# Substitutions in an antibody Fv against RnfH

The target was Protein RnfH from Cereibacter sphaeroides.

Target sequence: MIVGVAYAKPTVQVWKHVDVPEGTSAREAIERSGLLAQFPEIDLEVNKVGIFGAICPLDRTLAEGDRVEIYRPIHPEAELLEKKR

Starting Fv (heavy chain H: and light chain L:, each numbered sequentially): VH: EVQLVQSGAEVKKPGASVKVSCKASGYTITDYASHWVRQAPGQGLEWIGGISLLFDTTKYRQKFQGRVTMTADTSTSTVYMELSSLRSEDTAVYYCARFLGLLFPGNFGNSFGVWGQGTLVTVSS VL: DVQVTQSPSSLSASVGDRVTITCRSSQSEDEEYGELQLSWYLHKPGKAPQLLIYEASKRASGVPDRFSGSGSGTDFTLTISSLQPEDFATYYCMQAYDGTWTFGQGTKVEIK

Computed backbone of the complex, before any changes:
Amino acid sequence: MIVGVAYAKPTVQVWKHVDVPEGTSAREAIERSGLLAQFPEIDLEVNKVGIFGAICPLDRTLAEGDRVEIYRPIHPEAELLEKKR
Amino acid sequence: EVQLVQSGAEVKKPGASVKVSCKASGYTITDYASHWVRQAPGQGLEWIGGISLLFDTTKYRQKFQGRVTMTADTSTSTVYMELSSLRSEDTAVYYCARFLGLLFPGNFGNSFGVWGQGTLVTVSS
Amino acid sequence: DVQVTQSPSSLSASVGDRVTITCRSSQSEDEEYGELQLSWYLHKPGKAPQLLIYEASKRASGVPDRFSGSGSGTDFTLTISSLQPEDFATYYCMQAYDGTWTFGQGTKVEIK
């Protein structure tokens, strides 16, 4: 099945599509995506993850077409960008 | 200055479809997720679904899956919800709403901060 | 499936009263995250809902200080410290979890 994995920084946004077996968890999909190697600052014990803007557990089983989103903590830099709008 | 303005009231027969519009001003609709919530007479608020144009994705509550379609037109800053195979229990006020915060990159405001005025949809024979 | 239950379903109160409304979510395994996704709304007939509290305890812009939210895990509370005439309305909590948004059934606050 095809799922997505997304991560964003203020200047960089990445969305990968990953072919995974049925029963794959959010954690497993993130690990298969290569994003942890590409962005060493991601720590799944710190960064929350979710689907469509709602947080979910890392062991959530994904469905076809789900996109796992890796969220940054509330950060002064991100807060500044929102205030500038 | 941020505002959501919805299309006017509609009266429909069972089996028909309705398409409600929600025109946004004061912000860029690709930056925030847009959601739809309804309230039937004598009932509470019920989330229907949402659309994110940043990722070109939709998410619907399971009971509406197969009957609801959410779309948008960025050139007119308008979001749409179409509900098909209408029944009398679909009689409700339909609201569009926007997230309080940006969907991404981590300013995490997934509550509904801005609301349209509501659109009454009446389904009667 | 997330279930969100408010208590009471309705209450009668007078201007100046302290009002407390509770909200319980069936989601329990990620108690640490529940408060980040819990919000409260005010809804009056003929008007759009209004966001009062987000992230369990943060007041939305323009919301008076008499409104406060608290709680964590699965149990949350909205408090109105001194009820005003404009506060007679129906109040909803909502939890965002696992790609869905779920409202409580509502609490109607009526004049005594």

All structures and substitution effects here were inferred from computed predictions, not measured.

## 1. L:D98E

The first candidate carried L:D98E in CDR-L3 and was predicted to bind more weakly than the starting design. Glutamate keeps the negative charge and extends it by one methylene. Neither version could be placed reliably on the target, so no contact explained the loss. The aspartate stayed.

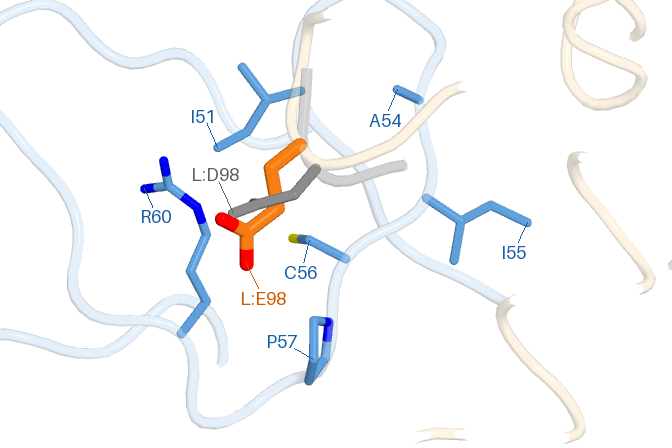
L:D98E, with the old side chain in gray, the new one in orange, and target I51, A54, I55, C56, P57 and R60 in blue. The close-ups each come from a single predicted structure, whose polar contacts are dashed; the text follows the consensus of the predictions, so the two can differ.

## 2. L:Y33Q and L:K58R

Together, L:Y33Q in CDR-L1 and L:K58R in CDR-L2 left predicted affinity about where it was. One traded an aromatic ring for a polar amide, and the other exchanged two positive side chains. The binding mode remained uncertain, and neither substitution was kept.

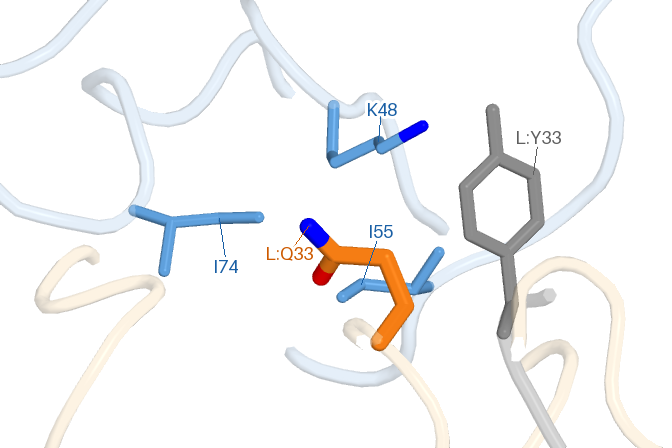
L:Y33Q with target K48, I55 and I74.

## 3. L:D30G

Predicted binding after L:D30G was about the same as for the starting design. Glycine removes a charge from CDR-L1 and allows more backbone freedom, but the Fv still had no well-defined position on the target. The substitution was dropped.

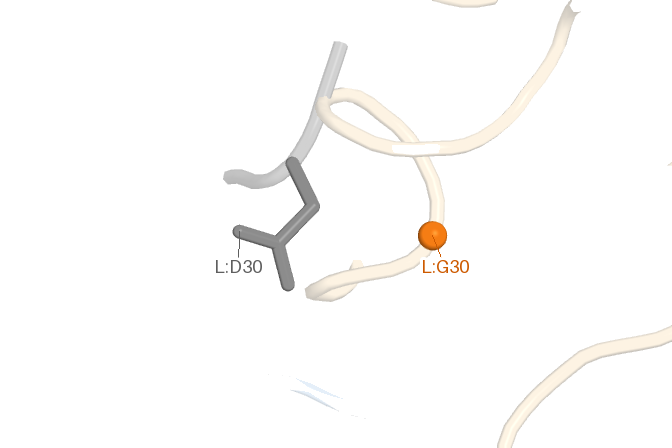
L:D30G, with the old binder laid onto the new pose and no target residue near enough to draw.

## 4. H:G106A

Binding was modelled for H:G106A in CDR-H3, which neither helped nor hurt appreciably. Alanine adds only a methyl group, and without a trustworthy complex before or after, there was no telling what that group faced. The starting design remained the best so far.

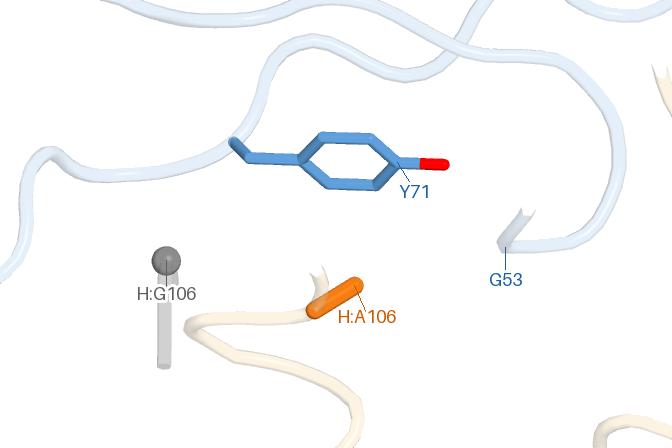
H:G106A with target G53 and Y71, the old binder laid onto the new pose.

## 5. H:I51L

If H:I51L were made in CDR-H2, binding would be essentially untouched, according to the prediction. The swap moves a branch point while preserving size and hydrophobicity. The docking stayed unresolved, and isoleucine was retained.

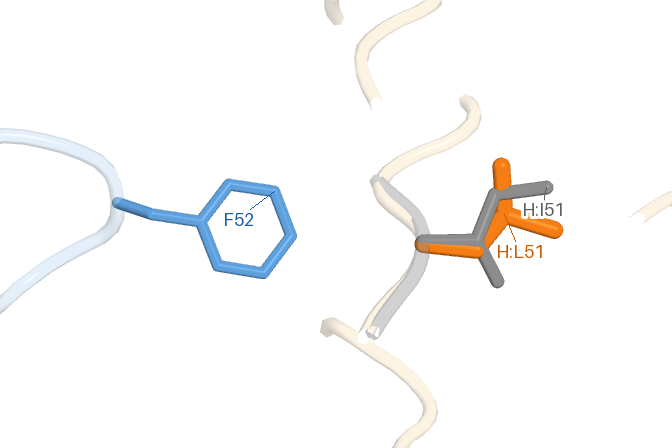
H:I51L with target F52, the old binder superposed on the new pose.

## 6. H:G109L and L:Q37N

The candidate with H:G109L in CDR-H3 and L:Q37N in CDR-L1 was predicted to outbind the starting design. A credible complex now appeared, in which L:N37 lay against target I55 and hydrogen-bonded to its backbone. H:L109 made no consistent contact with the target.

The shorter amide may have suited the distance to that backbone, while leucine may have restricted a flexible CDR-H3. Since they arrived together, neither could take the credit alone. Both were carried forward.

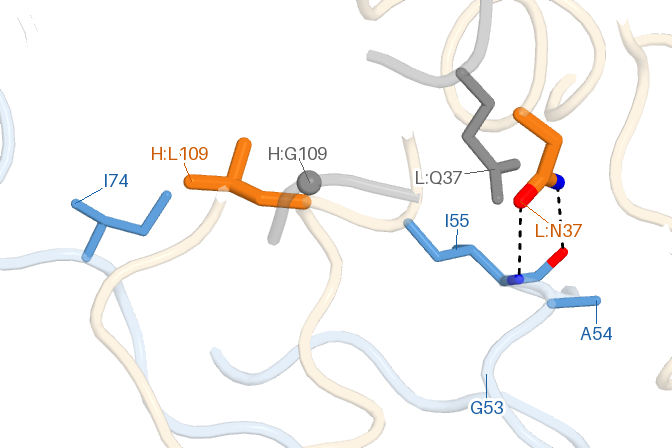
L:Q37N and H:G109L with target G53, A54, I55 and I74.

## 7. H:F104Y

The next candidate, H:F104Y in CDR-H3, was predicted to bind about as strongly as the best design so far. Either ring rested against target K9 and P10, and the added hydroxyl found no hydrogen-bond partner on the target. Elsewhere L:W101 picked up target F52, without evident benefit. Phenylalanine stayed.

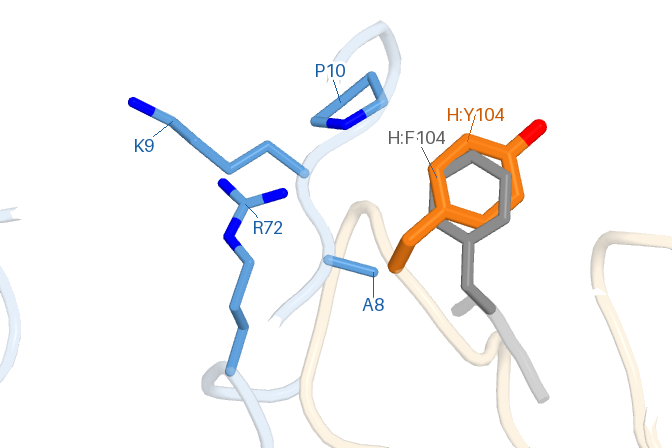
H:F104Y with target A8, K9, P10 and R72.

## 8. H:L102E and L:L36F

Combining H:L102E in CDR-H3 with L:L36F in CDR-L1 left computed affinity roughly as it was. H:L102 had leaned on target E82. The glutamate formed a salt bridge with target K83 but also sat near target E79, so attraction and repulsion may have cancelled. L:F36 covered target K48 and I55 just as leucine had.

H:F104 and H:G106 gained backbone hydrogen bonds to target R72, while H:T57 lost its contact with target R67. Neither substitution was kept.

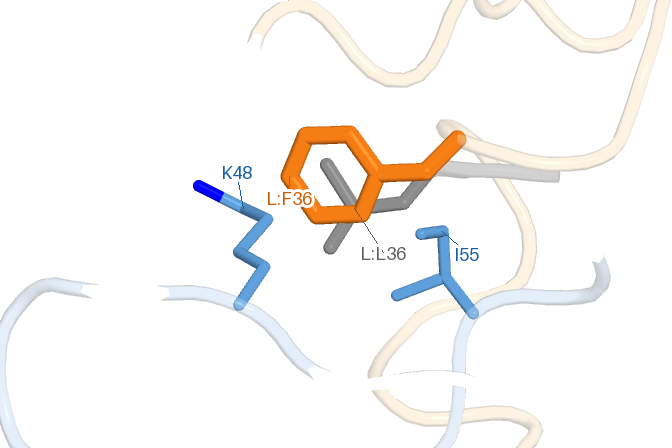
L:L36F with target K48 and I55.

## 9. H:P105Y

Predicted binding after H:P105Y in CDR-H3 was much stronger. Proline had made no lasting contact, whereas tyrosine lay along the target loop at R72, P73 and I74. A broad ring can cover both nonpolar side chains and the aliphatic stem of arginine, which plausibly explained the gain. Removing proline's backbone constraint may also have helped.

CDR-H2 adjusted too: H:D56 reached target W15 and R67, and H:F55 moved from target R67 to Y71. This candidate became the best design so far.

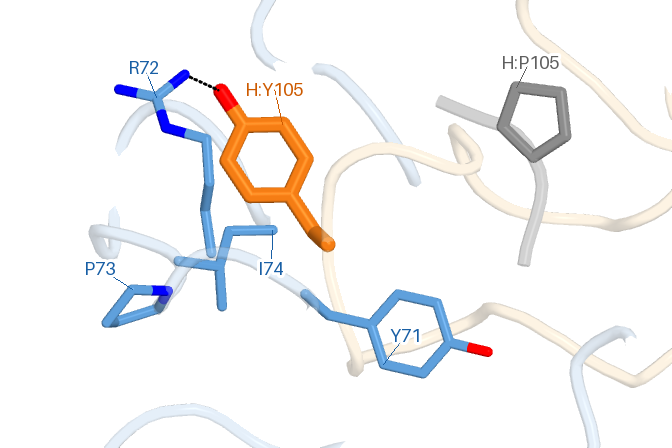
H:P105Y with target Y71, R72, P73 and I74, the old binder laid onto the new pose.

## 10. H:D56G and H:F104Y

Binding was computed for H:D56G in CDR-H2 plus H:F104Y, which made no clear difference. Glycine largely gave up the aspartate's packing against target W15 and the backbone hydrogen bond to target R67. H:Y104 preserved the contacts with target A8, K9 and P10 and the main-chain bond to target R72. This suggested that the H:D56 contacts were dispensable, although compensation was possible. The pair was not adopted.

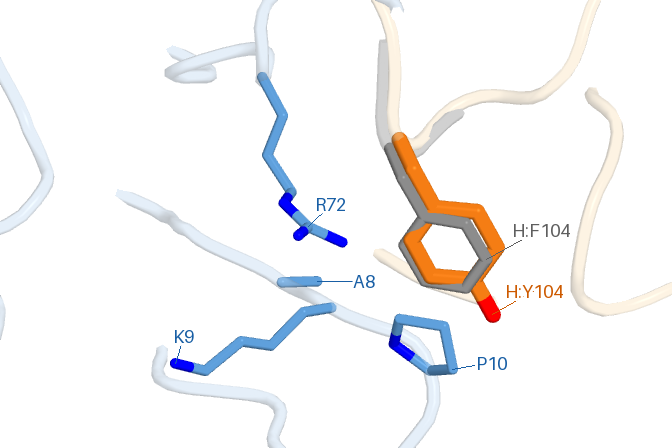
H:F104Y beside target A8, K9, P10 and R72.

## 11. H:Y105P and L:W101R

Making H:Y105P together with L:W101R in CDR-L3 was expected to compromise binding. The restored proline only grazed the target stretch from Y71 to I74, losing the tyrosine's packing. L:W101 had rested on target G53, and arginine instead hydrogen-bonded to the backbone of target F52.

Candidate 9 made the loss of tyrosine a likely cause, but the arginine's own effect could not be separated. Both aromatic residues were retained.

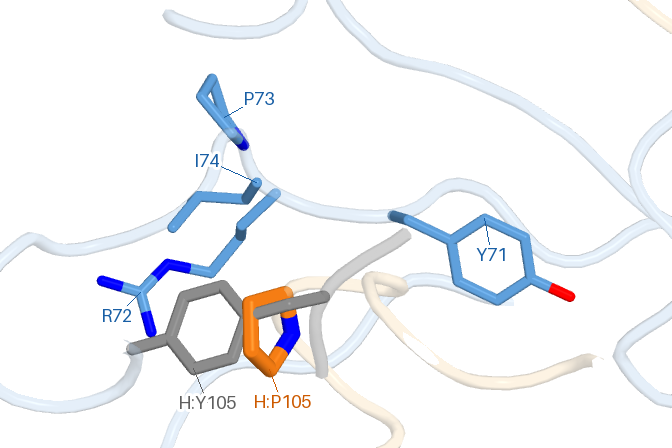
H:Y105P with target Y71, R72, P73 and I74.

## 12. H:F104Y and L:L36I

The candidate with H:F104Y and L:L36I fell far short of the best design so far in predicted binding. H:Y104 held the phenylalanine's contacts, but L:I36 lost the leucine's packing against target K48 and I55. The whole pose shifted, bringing H:R98 near the like-charged target K83.

H:F104Y had been tolerated before, so suspicion fell on L:L36I, though it was not tested alone. Leucine and phenylalanine both branch at the gamma carbon and both reached this patch, which beta-branched isoleucine may have fitted poorly. Both substitutions were discarded.

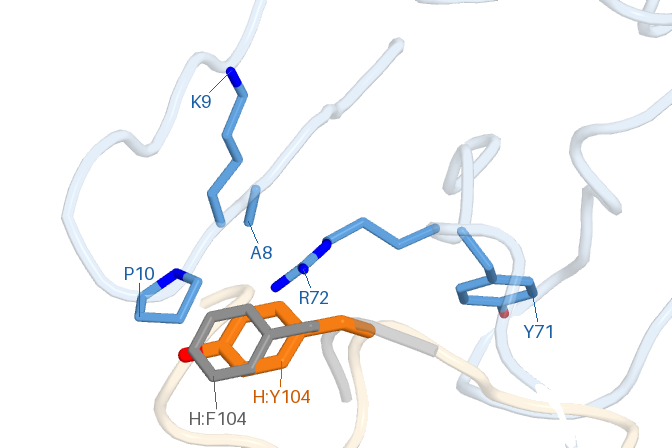
H:F104Y with target A8, K9, P10, Y71 and R72.

## 13. H:G106P and L:D98E

This candidate carried H:G106P and L:D98E and was predicted to bind far more weakly than the best design so far. Glycine had only skimmed the target, while proline pressed against target K48 and Y71. Next door, H:Y105 lost target P73 and picked up P76. L:E98 kept the aspartate's salt bridge to target R60 and no longer sat close to target D66.

Proline may have distorted CDR-H3. However, L:D98E had been unfavorable alone in the starting design and could have contributed despite its reasonable contacts. Neither was kept.

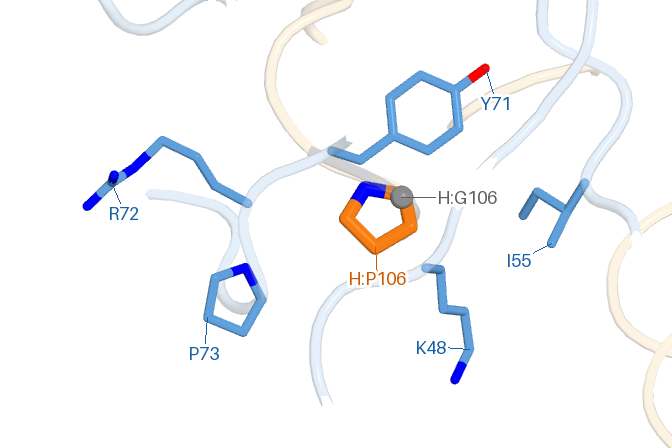
H:G106P with target K48, I55, Y71, R72 and P73.

## 14. H:G106I

On its own, H:G106I probably weakened predicted affinity. Unlike glycine, isoleucine packed against target K48, I55 and Y71, and its backbone bonded to that of target R72. Yet H:Y105 again lost target P73, while H:F55 and H:D56 lost target Y71 and W15, respectively. Bulk here may have won local contacts at the expense of better ones elsewhere. Glycine stayed.

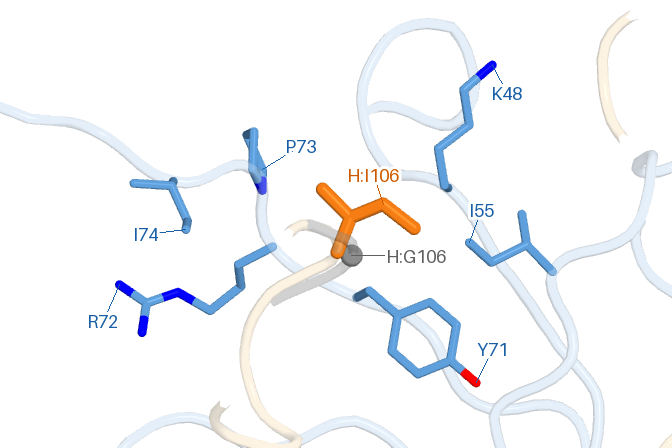
H:G106I with target K48, I55, Y71, R72, P73 and I74.

## 15. H:G101K and L:S61V

Modelled binding after H:G101K in CDR-H3 and L:S61V in CDR-L2 was much weaker. H:G101 had been in marginal contact with target E82, and L:S61 with target K83. Lysine near a glutamate might look attractive, but the new Fv could no longer be docked with confidence. There were thus no contacts to show which substitution was responsible, and both were dropped.

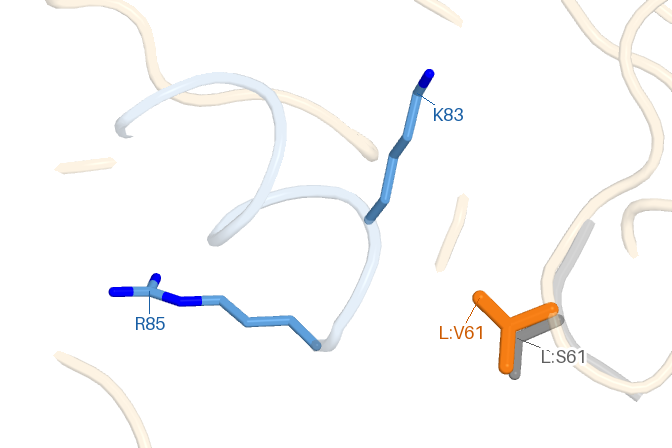
L:S61V with target K83 and R85, the old binder superposed on the new pose.

## 16. H:L109M

Binding was modelled for H:L109M, which brought neither a clear gain nor a clear loss. By now H:L109 sat against target G53 and Y71, and methionine, a more flexible hydrophobe of similar size, did the same. CDR-L1 gained contacts with target P57 and R60, while CDR-H3 lost some at target P73 and I74. Leucine was retained.

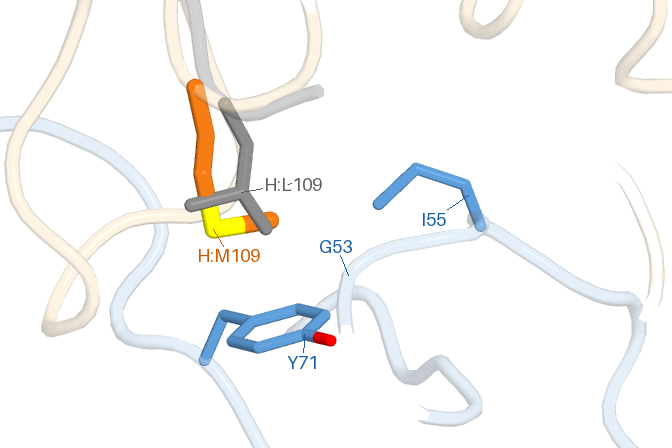
H:L109M with target G53, I55 and Y71.

## 17. H:S52Q

Making H:S52Q in CDR-H2 was expected to improve binding. Serine had packed against target F52. Glutamine preserved that contact and added a hydrogen bond to target R67, presumably because its longer side chain brought an acceptor within reach.

Nearby, H:F55 left target E69 and Y71 for target Q13, V14 and W15, so repacking on that strand may have supplied part of the gain. The substitution was carried forward.

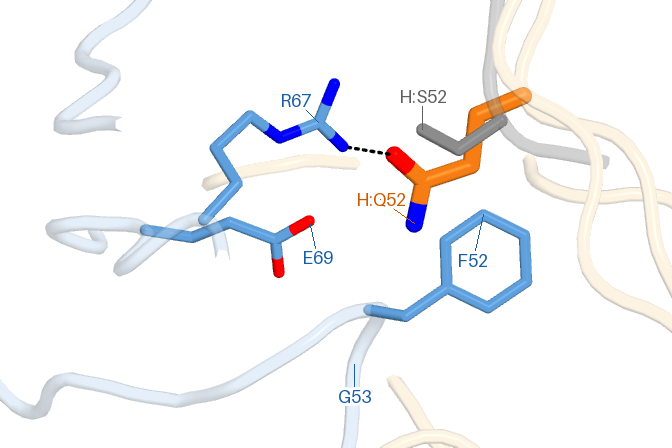
H:S52Q with target F52, G53, R67 and E69.

## 18. H:F104Y

The candidate with H:F104Y on this new background roughly matched the best design so far in predicted binding. Both rings now lay against target A6, Y7, A8, E69 and Y71, with the same main-chain hydrogen bond to target R72. The hydroxyl again added no bond to the target. Elsewhere H:Y105 lost target I74, and H:R98 approached the positive target K84. Phenylalanine stayed.

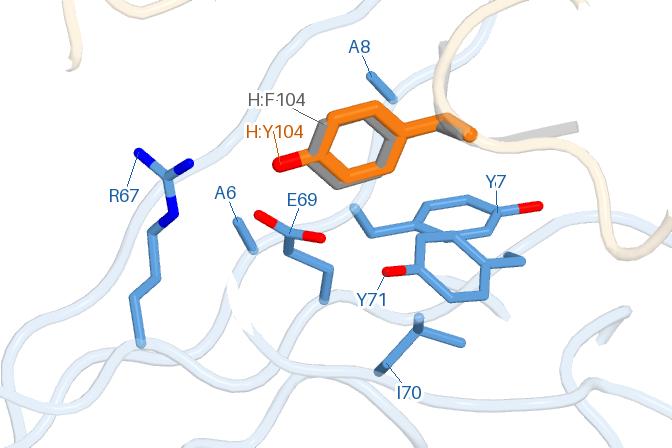
H:F104Y with target A6, Y7, A8, R67, E69, I70 and Y71.

## What the predictions favor for RnfH

The best design overall was candidate 17, carrying H:S52Q, H:P105Y, H:G109L and L:Q37N. It had a confidently modelled interface and was predicted to bind far better than the starting design.

Final Fv: VH: EVQLVQSGAEVKKPGASVKVSCKASGYTITDYASHWVRQAPGQGLEWIGGIQLLFDTTKYRQKFQGRVTMTADTSTSTVYMELSSLRSEDTAVYYCARFLGLLFYGNFLNSFGVWGQGTLVTVSS VL: DVQVTQSPSSLSASVGDRVTITCRSSQSEDEEYGELNLSWYLHKPGKAPQLLIYEASKRASGVPDRFSGSGSGTDFTLTISSLQPEDFATYYCMQAYDGTWTFGQGTKVEIK

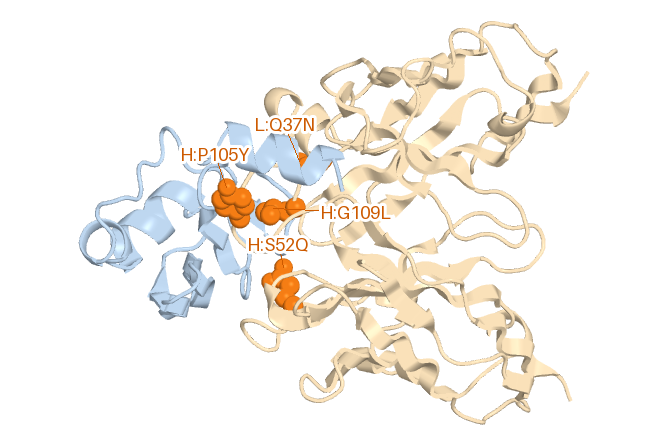
The whole final complex, with the target in pale blue, the binder in pale orange and the side chains that differ from the start as orange spheres.

In CDR-H3, the predictions favored neighboring aromatics followed by glycine. H:Y105, the only single substitution to give a large gain, ended up against target R72 and I74 and hydrogen-bonded to the backbone of target H75. Either phenylalanine or tyrosine served at H:104, over the target strands around A8 and Y71. The backbones of H:F104 and H:G106 paired with that of target R72, and leucine or methionine at H:109 covered target Y71.

In CDR-H2, they favored a polar side chain at H:52 long enough to reach target R67, with H:F55 lying across target Q13 to W15. In the light chain, L:N37 bonded to the backbone of target I55, L:Y33 and L:L36 packed against that residue, and L:W101 covered target F52 and G53. The acidic L:E29, L:D30 and L:D98 formed salt bridges with target R60, although their individual worth in this pose was not established.

The predictions argued against proline at H:105 and probably against bulk at H:106. H:G106P, L:L36I, L:W101R, H:G101K and L:S61V also warranted caution, though each appeared only in an unfavorable pair. Extra contacts alone did not ensure better predicted binding, so a substitution was best judged by what it displaced as well as by what it added.